# Mutating a nanobody against a Rotaria Apple domain-containing protein

The target is an Apple domain-containing protein from Rotaria sp. Silwood2, possibly a single domain of it.

Target sequence: MIMSSMIDVEFRCPNASCYPLAKISVSRLLYCQTACLAQERCRTINFHQSNNLCELFAEVPDNNDTILANTGTVLMTIIDGTRVPFD

Starting nanobody, numbered sequentially along the chain: QVQLVESVGGLVQPGDSLRLSCAASGPTFSKYAFAWFRQVPGKEREFVSHILSKIFPMYADSVEGRFTISRDSAKRTVYLQMNTLAPEDTAAYYCAAIRKYSGFIFDEDDYASWGQGTLVTVSS

Backbone model:
């Protein structure tokens, strides 16, 4: 396991200097996860199942103010010290 | 500076399959992720597929379920298996290499190296 997940929540930026590294449309959570793992700056994703929206962030959730309830959304974060293994 | 050479494409009938390969030469195959893009003449190049590692392939919606990307470190080669081909898949196909963890998968400017392109034509 390379990322941890929380269901039915989303990451909320804590301030105006935080905003997504990218917003992409992908059909599967795995693709959202892959996009994040492929970019060293990415630490957190929101995947919105209802509209296939994948949001990538450099920040991590650090308190309850950065986590918002949102049914049908998956929040994932990079586990510290891990990256996709080489083949 | 990795160099990429695509296999010869082809002319096929709708419903046929075709497998493209992309031979990578130069330093350290394992430090790269690879992608396939395609371009219809007169249109913008579009993303087709990306592979970070054996367990992290990704596909554009238009090809998901029909195309399979894979990589073989021993042969230093990337493959695109294209099944159930349709006329709308007619394009020049390009393989591309991006250093792992260095950029965004969908941003063409983040790719370090590109193959010369190979034409796939699906008759109508």
């Amino acid at each position: 396991m390379i990322m941890s997940s929380m269901i039915d929540v989303e990451f909320r930026c804590p301030n105006a200097s935080c905003y997504p590294l990218a917003k992409i449309s992908v059909s599967r959570l795995l693709y959202c996860q892959t996009a994040c793992l492929a970019q060293e700056r990415c630490r957190t994703i929101n995947f919105h199942q209802s509209n296939n929206l994948c949001e990538l962030f450099a920040e991590v959730p650090d308190n309850n103010d950065t986590i918002l309830a949102n049914t049908g959304t998956v929040l994932m974060t990079i586990i510290d010290g891990t990256r996709v293994p080489f083949d | 500076q990795v160099q990429l050479v695509e296999s010869v494409g082809g002319l096929v009938q709708p419903g046929d399959s075709l497998r493209l390969s992309c031979a990578a030469s130069g330093p350290t195959f394992s430090k790269y992720a690879f992608a396939w893009f395609r371009q219809v003449p007169g249109k913008e190049r579009e993303f087709v597929s990306h592979i970070l590692s054996k367990i992290f392939p990704m596909y554009a919606d238009s090809v998901e379920g029909r195309f399979t990307i894979s990589r073989d470190s021993a042969k230093r080669t990337v493959y695109l298996q294209m099944n159930t081909l349709a006329p709308e898949d007619t394009a020049a196909y390009y393989c591309a290499a991006i250093r792992k963890y260095s950029g965004f998968i969908f941003d063409e400017d983040d790719y370090a190296s590109w193959g010369q392109g190979t034409l796939v034509t699906v008759s109508s």

All structures and outcomes here come from a computational model, so they are predictions that no measurement has confirmed.

## Hydrophobic contacts of CDR3 and CDR2

Q: In round 1, what comes of mutating the binder's Phe104 to Trp, in CDR3?

A: The design ranks much higher. Phe lies against the target's Leu21, Ala22 and Gln39; Trp keeps these and also reaches target Leu56, so the larger ring probably fills this mostly hydrophobic patch better. Nearby, binder Ser102 gains a backbone-to-backbone hydrogen bond with target Ala38. This becomes the parent, the best design so far, which new mutations are made on and compared with.

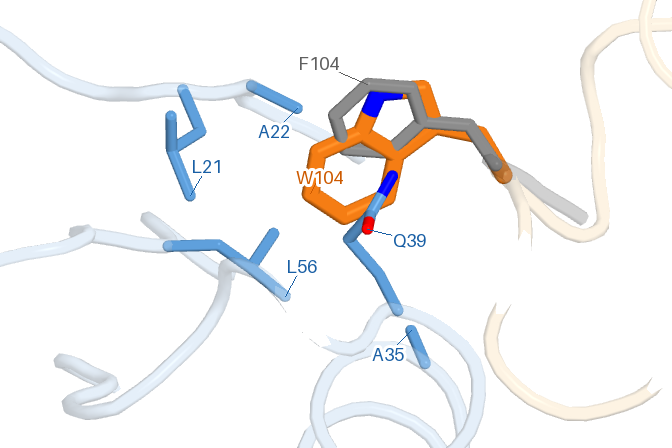
Phe104 to Trp, with the old side chain in gray, the new one in orange, and target Leu21, Ala22, Ala35, Gln39 and Leu56 in blue. The close-ups each come from a single predicted structure, whose polar contacts are dashed; the description keeps to bonds found in a majority of the models.

Q: Round 2 changes Phe56 to His in CDR2. How does it fare?

A: Predicted binding is weaker. Phe covers the target's Ile2 and the helix residues Leu30, Thr34 and Leu37, whereas His holds only Leu37. Binder Ser102 also loses its bond to target Ala38. A smaller, more polar ring seems a poor match for this greasy surface, and Phe stays.

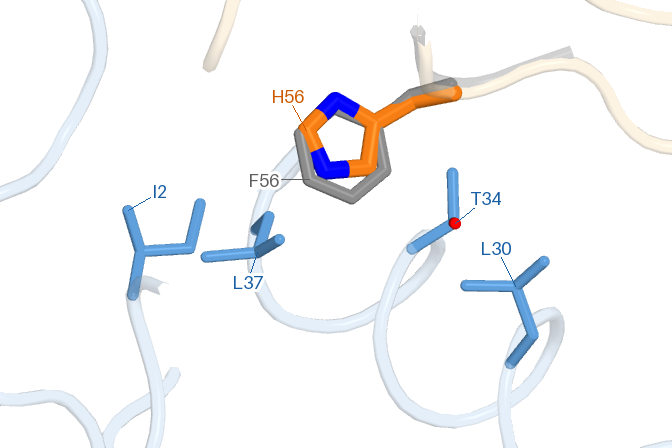
Phe56 to His, with target Ile2, Leu30, Thr34 and Leu37.

Q: What does Ile105 to Pro, in CDR3, do in round 3?

A: It is computed to be strongly favorable, and joins the parent. Ile touches Thr34, Ala35 and Ala38 on the target helix, and Pro touches just the alanines. CDR2 engages that helix further: Leu52 meets Ala38, Met58 meets Ala35, and the backbone of Pro57 hydrogen-bonds to Thr34. Binder Asp61 loses a hydrogen bond to target Ser27, however, and binder Glu64 loses its packing and salt bridge with target Arg28. Compact, rigid proline may brace the loop and let the helix settle closer.

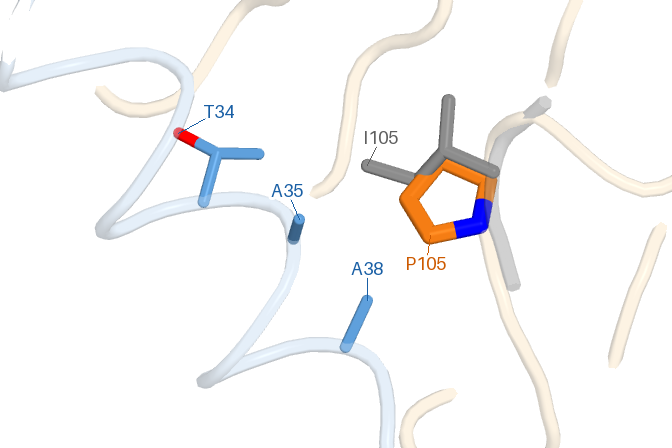
Ile105 to Pro, with target Thr34, Ala35 and Ala38.

## Along the target's helix

Q: What happens in round 4, which pairs Ser53 to Asn in CDR2 with Pro105 to Leu?

A: The pair ranks far lower and is dropped. In the parent, Ser53 grazes the target's Phe86 and Asp87, while Pro105 rests on its Ala35 and Ala38. The variant cannot be placed reliably on the target, so there are no new contacts to interpret, and neither mutation can be singled out.

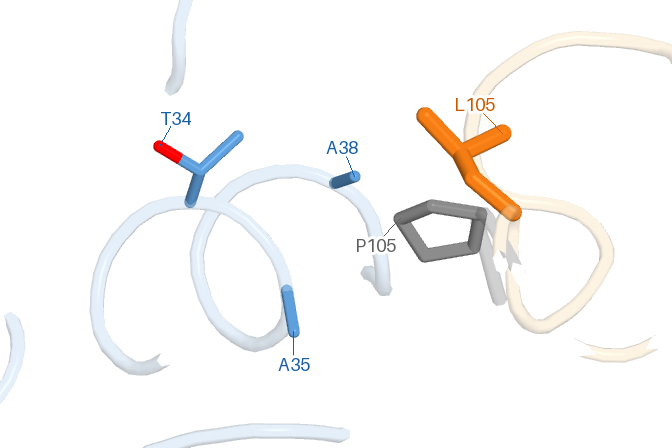
Pro105 to Leu, with target Thr34, Ala35 and Ala38.

Q: Round 5 combines Ile55 to Arg and Pro57 to Leu, both in CDR2. What is the result?

A: The variant is expected to be a stronger binder, and both mutations are carried forward. Ile55 brushes target Leu30, and Arg lightly touches both Leu30 and Ile2. Leu57 keeps the backbone hydrogen bond to target Thr34. Framework Glu64 regains its salt bridge with target Arg28, while binder Leu52 leaves target Ala38. The salt bridge may contribute, but the gain cannot be assigned to either mutation.

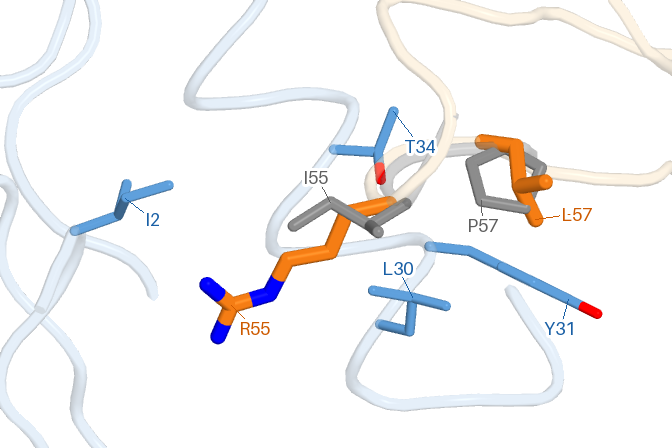
Pro57 to Leu and Ile55 to Arg, with target Ile2, Leu30, Tyr31 and Thr34.

Q: How does round 6, Ser53 to Gly with Pro105 to Leu, compare with the parent?

A: Predicted binding is much weaker, so the parent stands. Ser53 now lies against target Phe86, whereas Gly only skims Asp87. Leu105 adds target Thr34 to proline's contacts, and binder Lys100, Tyr101 and Phe106 also gain contacts. But binder Trp104 loses target Ala35 and Cys42, which it reaches in the parent, and Met58 loses Thr34. Leu might be nudging the tryptophan aside, though Gly53 could share the blame.

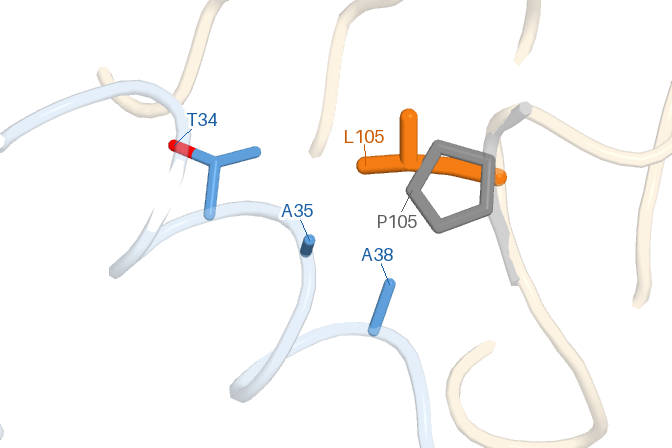
Pro105 to Leu, with target Thr34, Ala35 and Ala38.

Q: And Ser102 to Tyr with Pro105 to Thr, both in CDR3, in round 7?

A: This is computed to be highly unfavorable and is discarded. The parent's Ser102 bonds to the backbone of target Ala38, which Pro105 also touches. The model finds no dependable binding arrangement for the variant. A bulky Tyr or the loss of proline's rigidity could each disturb the loop.

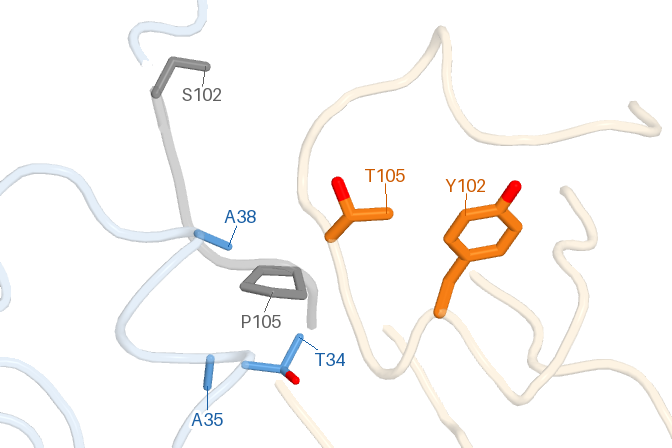
Pro105 to Thr and Ser102 to Tyr, with target Thr34, Ala35 and Ala38.

Q: What is the effect of Tyr59 to Phe, in CDR2, in round 8?

A: The ranking is essentially unchanged, and the parent keeps Tyr. Either ring sits against the target's Tyr31, which suggests that the hydroxyl contributes little.

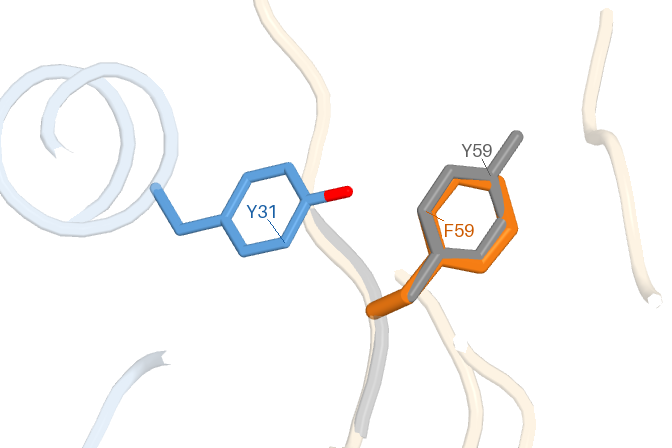
Tyr59 to Phe, with target Tyr31.

## Around the end of the helix

Q: Round 9 changes Gly103 to Asn in CDR3. What follows?

A: The variant is expected to be a much weaker binder, and Gly stays. Both residues make only glancing contact with target Ala38 and Gln39. Elsewhere, framework Arg71 loses its salt bridge with target Asp87, while binder Ser30 gains contact with Asp87 and Lys100 with Phe86. These shifts do not readily explain so large a drop. The loop may need a backbone shape that glycine adopts most easily.

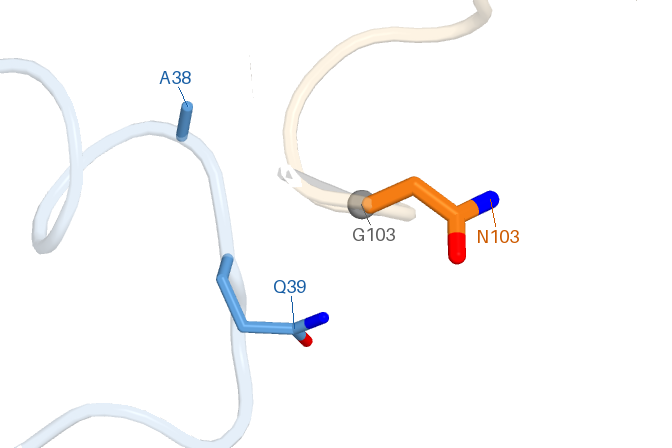
Gly103 to Asn, with target Ala38 and Gln39.

Q: Where does round 10, Gly103 to Val with Pro105 to Leu, rank?

A: Far below the parent, and it is set aside. Val, like Gly, hardly meets target Ala38 and Gln39, and Leu again adds target Thr34. Binder Leu52 and Tyr101 gain contacts, but Ser102 loses its bond to target Ala38, and Trp104 loses Ala35 and Cys42. Trp104 suffers the same loss in round 6, hinting at the shared Leu105, although round 9 shows that replacing Gly103 can be costly by itself.

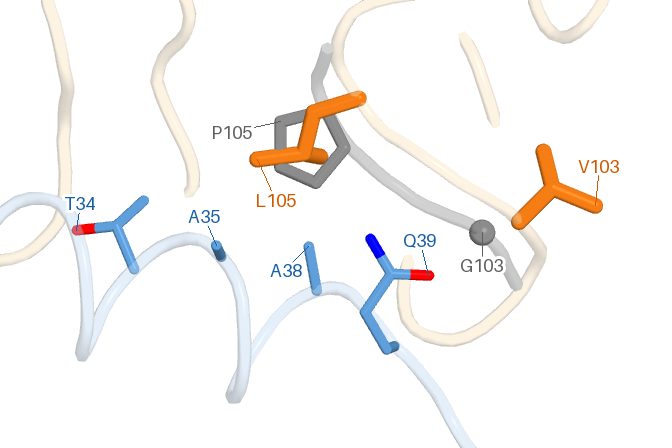
Pro105 to Leu and Gly103 to Val, with target Thr34, Ala35, Ala38 and Gln39.

Q: What does round 11 give, with Phe56 to Tyr in CDR2 and Lys100 to Ser in CDR3?

A: Predicted binding weakens, and neither mutation is kept. Tyr retains all of Phe's contacts and adds target Phe86, while binder Leu52 picks up target Thr34 and Ala38. Lys100 forms a salt bridge with target Asp87, whereas Ser makes no lasting contact. The lost charge pair is a plausible cause, but a hydroxyl on the hydrophobic patch could also be a liability.

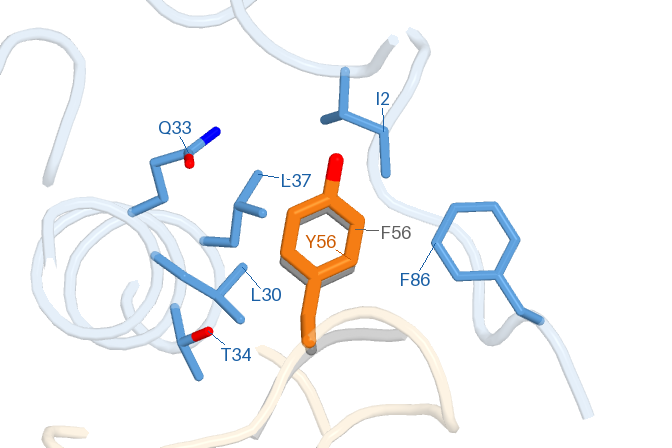
Phe56 to Tyr, with target Ile2, Leu30, Gln33, Thr34, Leu37 and Phe86.

Q: In round 12, how does Leu52 to Met in CDR2 turn out?

A: It is computed to be about neutral, so Leu remains. Leu contacts target Leu37, and the longer, more flexible Met also reaches Ala38. Either hydrophobic side chain appears adequate, and the added contact brings no clear benefit.

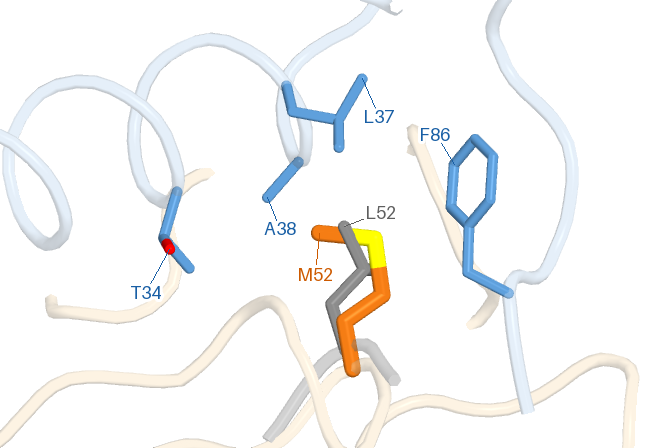
Leu52 to Met, with target Thr34, Leu37, Ala38 and Phe86.

Q: What about Tyr101 to Gln with Gly103 to His, both in CDR3, in round 13?

A: The design ranks much lower and goes no further. The parent's Tyr101 makes backbone-to-backbone hydrogen bonds with target Ala38 and Glu40 and leans on Arg83 and Phe86, while Gly103 just skirts Ala38 and Gln39. The variant's placement is too uncertain to read contacts from. Losing the ring may matter, but replacing the glycine could be enough.

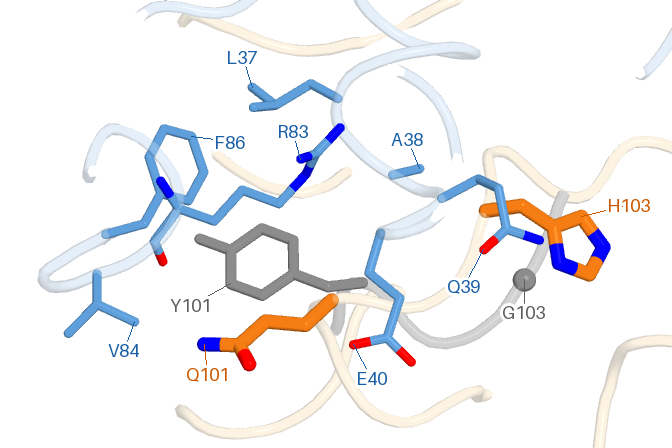
Tyr101 to Gln and Gly103 to His, laid onto the parent's pose, with target Leu37, Ala38, Gln39, Glu40, Arg83, Val84 and Phe86.

## The helix and its surroundings

Q: Round 14 changes Leu57 to Thr in CDR2. What does that do?

A: Predicted binding is about the same, and Leu is retained. The hydrogen bond to target Thr34 persists, though binder Met58 loses target Ala35. Pro, Leu and Thr all make this bond through the backbone, which probably explains why the side chain can vary.

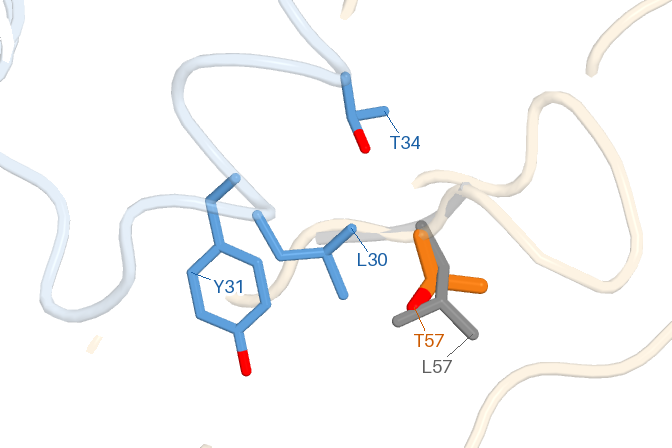
Leu57 to Thr, with target Leu30, Tyr31 and Thr34.

Q: How do Gly103 to Met and Phe106 to Ala, both in CDR3, fare in round 15?

A: Together they are computed to be very unfavorable, leaving the parent unchanged. There, Phe106 rests against Ile24 on a target strand, and Gly103 lightly touches target Ala38 and Gln39. No trustworthy complex emerges for the variant. Ala would offer Ile24 much less hydrophobic surface, but its effect cannot be separated from the loss of glycine.

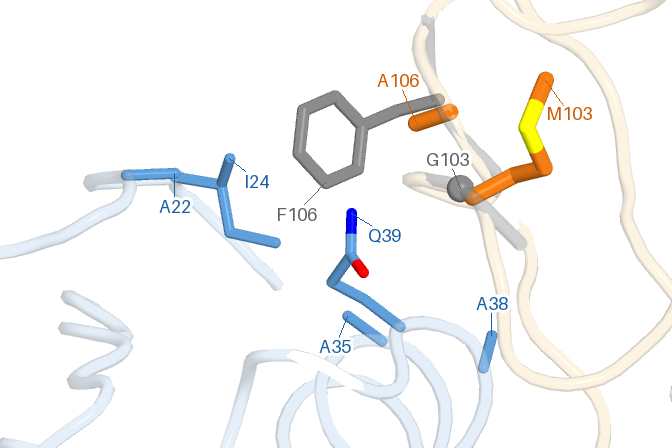
Gly103 to Met and Phe106 to Ala, laid onto the parent's pose, with target Ala22, Ile24, Ala35, Ala38 and Gln39.

Q: What comes of the binder's Ser30 to Asn, in CDR1, in round 16?

A: It ranks roughly level with the parent and is not adopted. Ser grazes target Asp87, and Asn grazes Phe86 instead. Binder Lys100 gains contact with Phe86, while Arg71 loses its salt bridge with Asp87. That bridge also vanishes in round 9, so its loss alone is unlikely to explain the drop there.

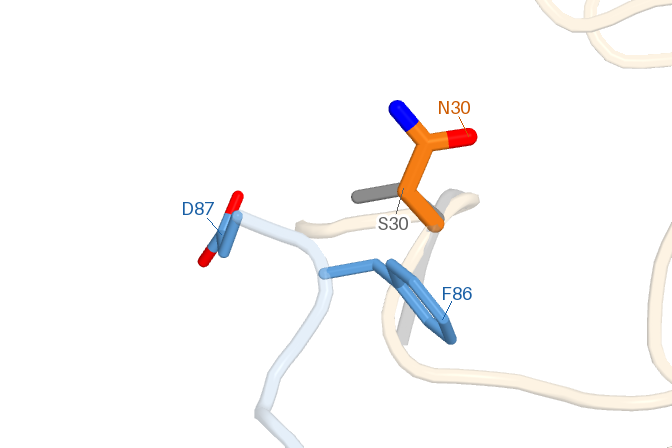
Ser30 to Asn, with target Phe86 and Asp87.

Q: Round 17 pairs Tyr101 to Asp with Pro105 to Phe in CDR3. What is the outcome?

A: A much weaker binder is expected, and the parent stays. The model cannot settle on how this variant sits. Asp removes the ring that meets target Arg83 and Phe86 and would bring a negative charge near target Glu40. Phe would put bulk where Pro meets target Ala35 and Ala38. Either could be responsible.

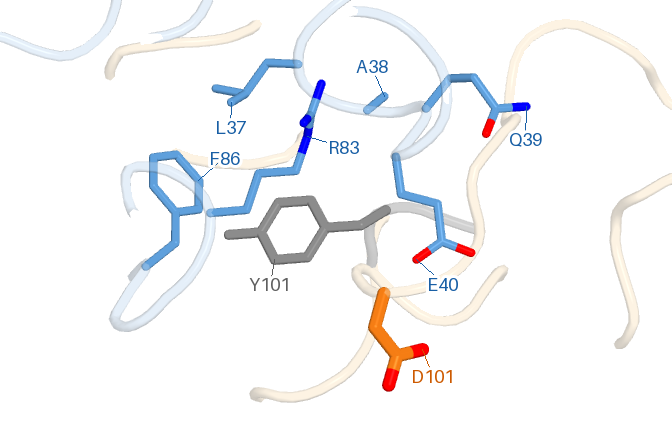
Tyr101 to Asp, laid onto the parent's pose, with target Leu37, Ala38, Gln39, Glu40, Arg83 and Phe86.

## What this target wants from a binder

The best design is the one from round 5, carrying Ile55 to Arg, Pro57 to Leu, Phe104 to Trp and Ile105 to Pro. It ranks far higher than the start, and its interface is modelled with confidence.

Final sequence: QVQLVESVGGLVQPGDSLRLSCAASGPTFSKYAFAWFRQVPGKEREFVSHILSKRFLMYADSVEGRFTISRDSAKRTVYLQMNTLAPEDTAAYYCAAIRKYSGWPFDEDDYASWGQGTLVTVSS

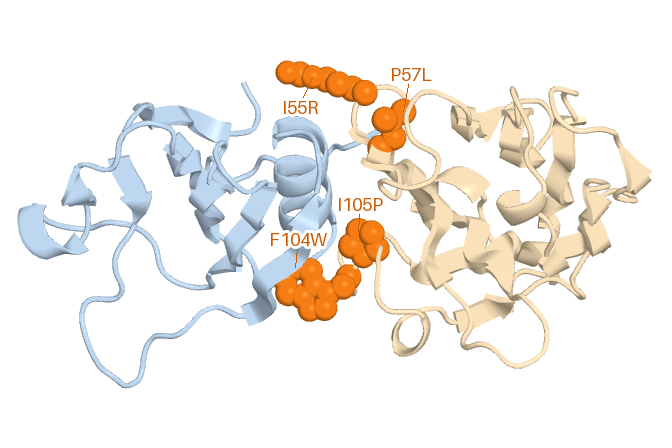
The final complex, with the target in pale blue, the binder in pale orange and the side chains that differ from the start as orange spheres.

In CDR3, the predictions favor a large aromatic, Trp, at 104 for the patch around target Leu21, Ala22, Cys42 and Leu56. They favor a compact Pro at 105 against the helix alanines, and Gly at 103 despite its slight contact. Binder Tyr101 and Ser102 bond to the target backbone at the end of the helix, and Phe106 covers target Ile24, though none of these is mutated alone.

In CDR2, they favor a hydrophobic ring, Phe, at 56 over target Ile2, Leu30, Thr34 and Leu37. There is more latitude nearby: Leu or Met at 52, Leu or Thr at 57, and Tyr or Phe at 59. The best design also pairs binder Glu64 with target Arg28, and binder Lys100 and Arg71 with target Asp87, although the Arg71 bridge appears dispensable.

The predictions argue against His at 56 and against replacing Gly103. Every variant that gives up Pro105, Tyr101 or Lys100 also ranks lower, though always with a second mutation present. Extra contacts are not in themselves favored, especially when Trp104 loses some of its own.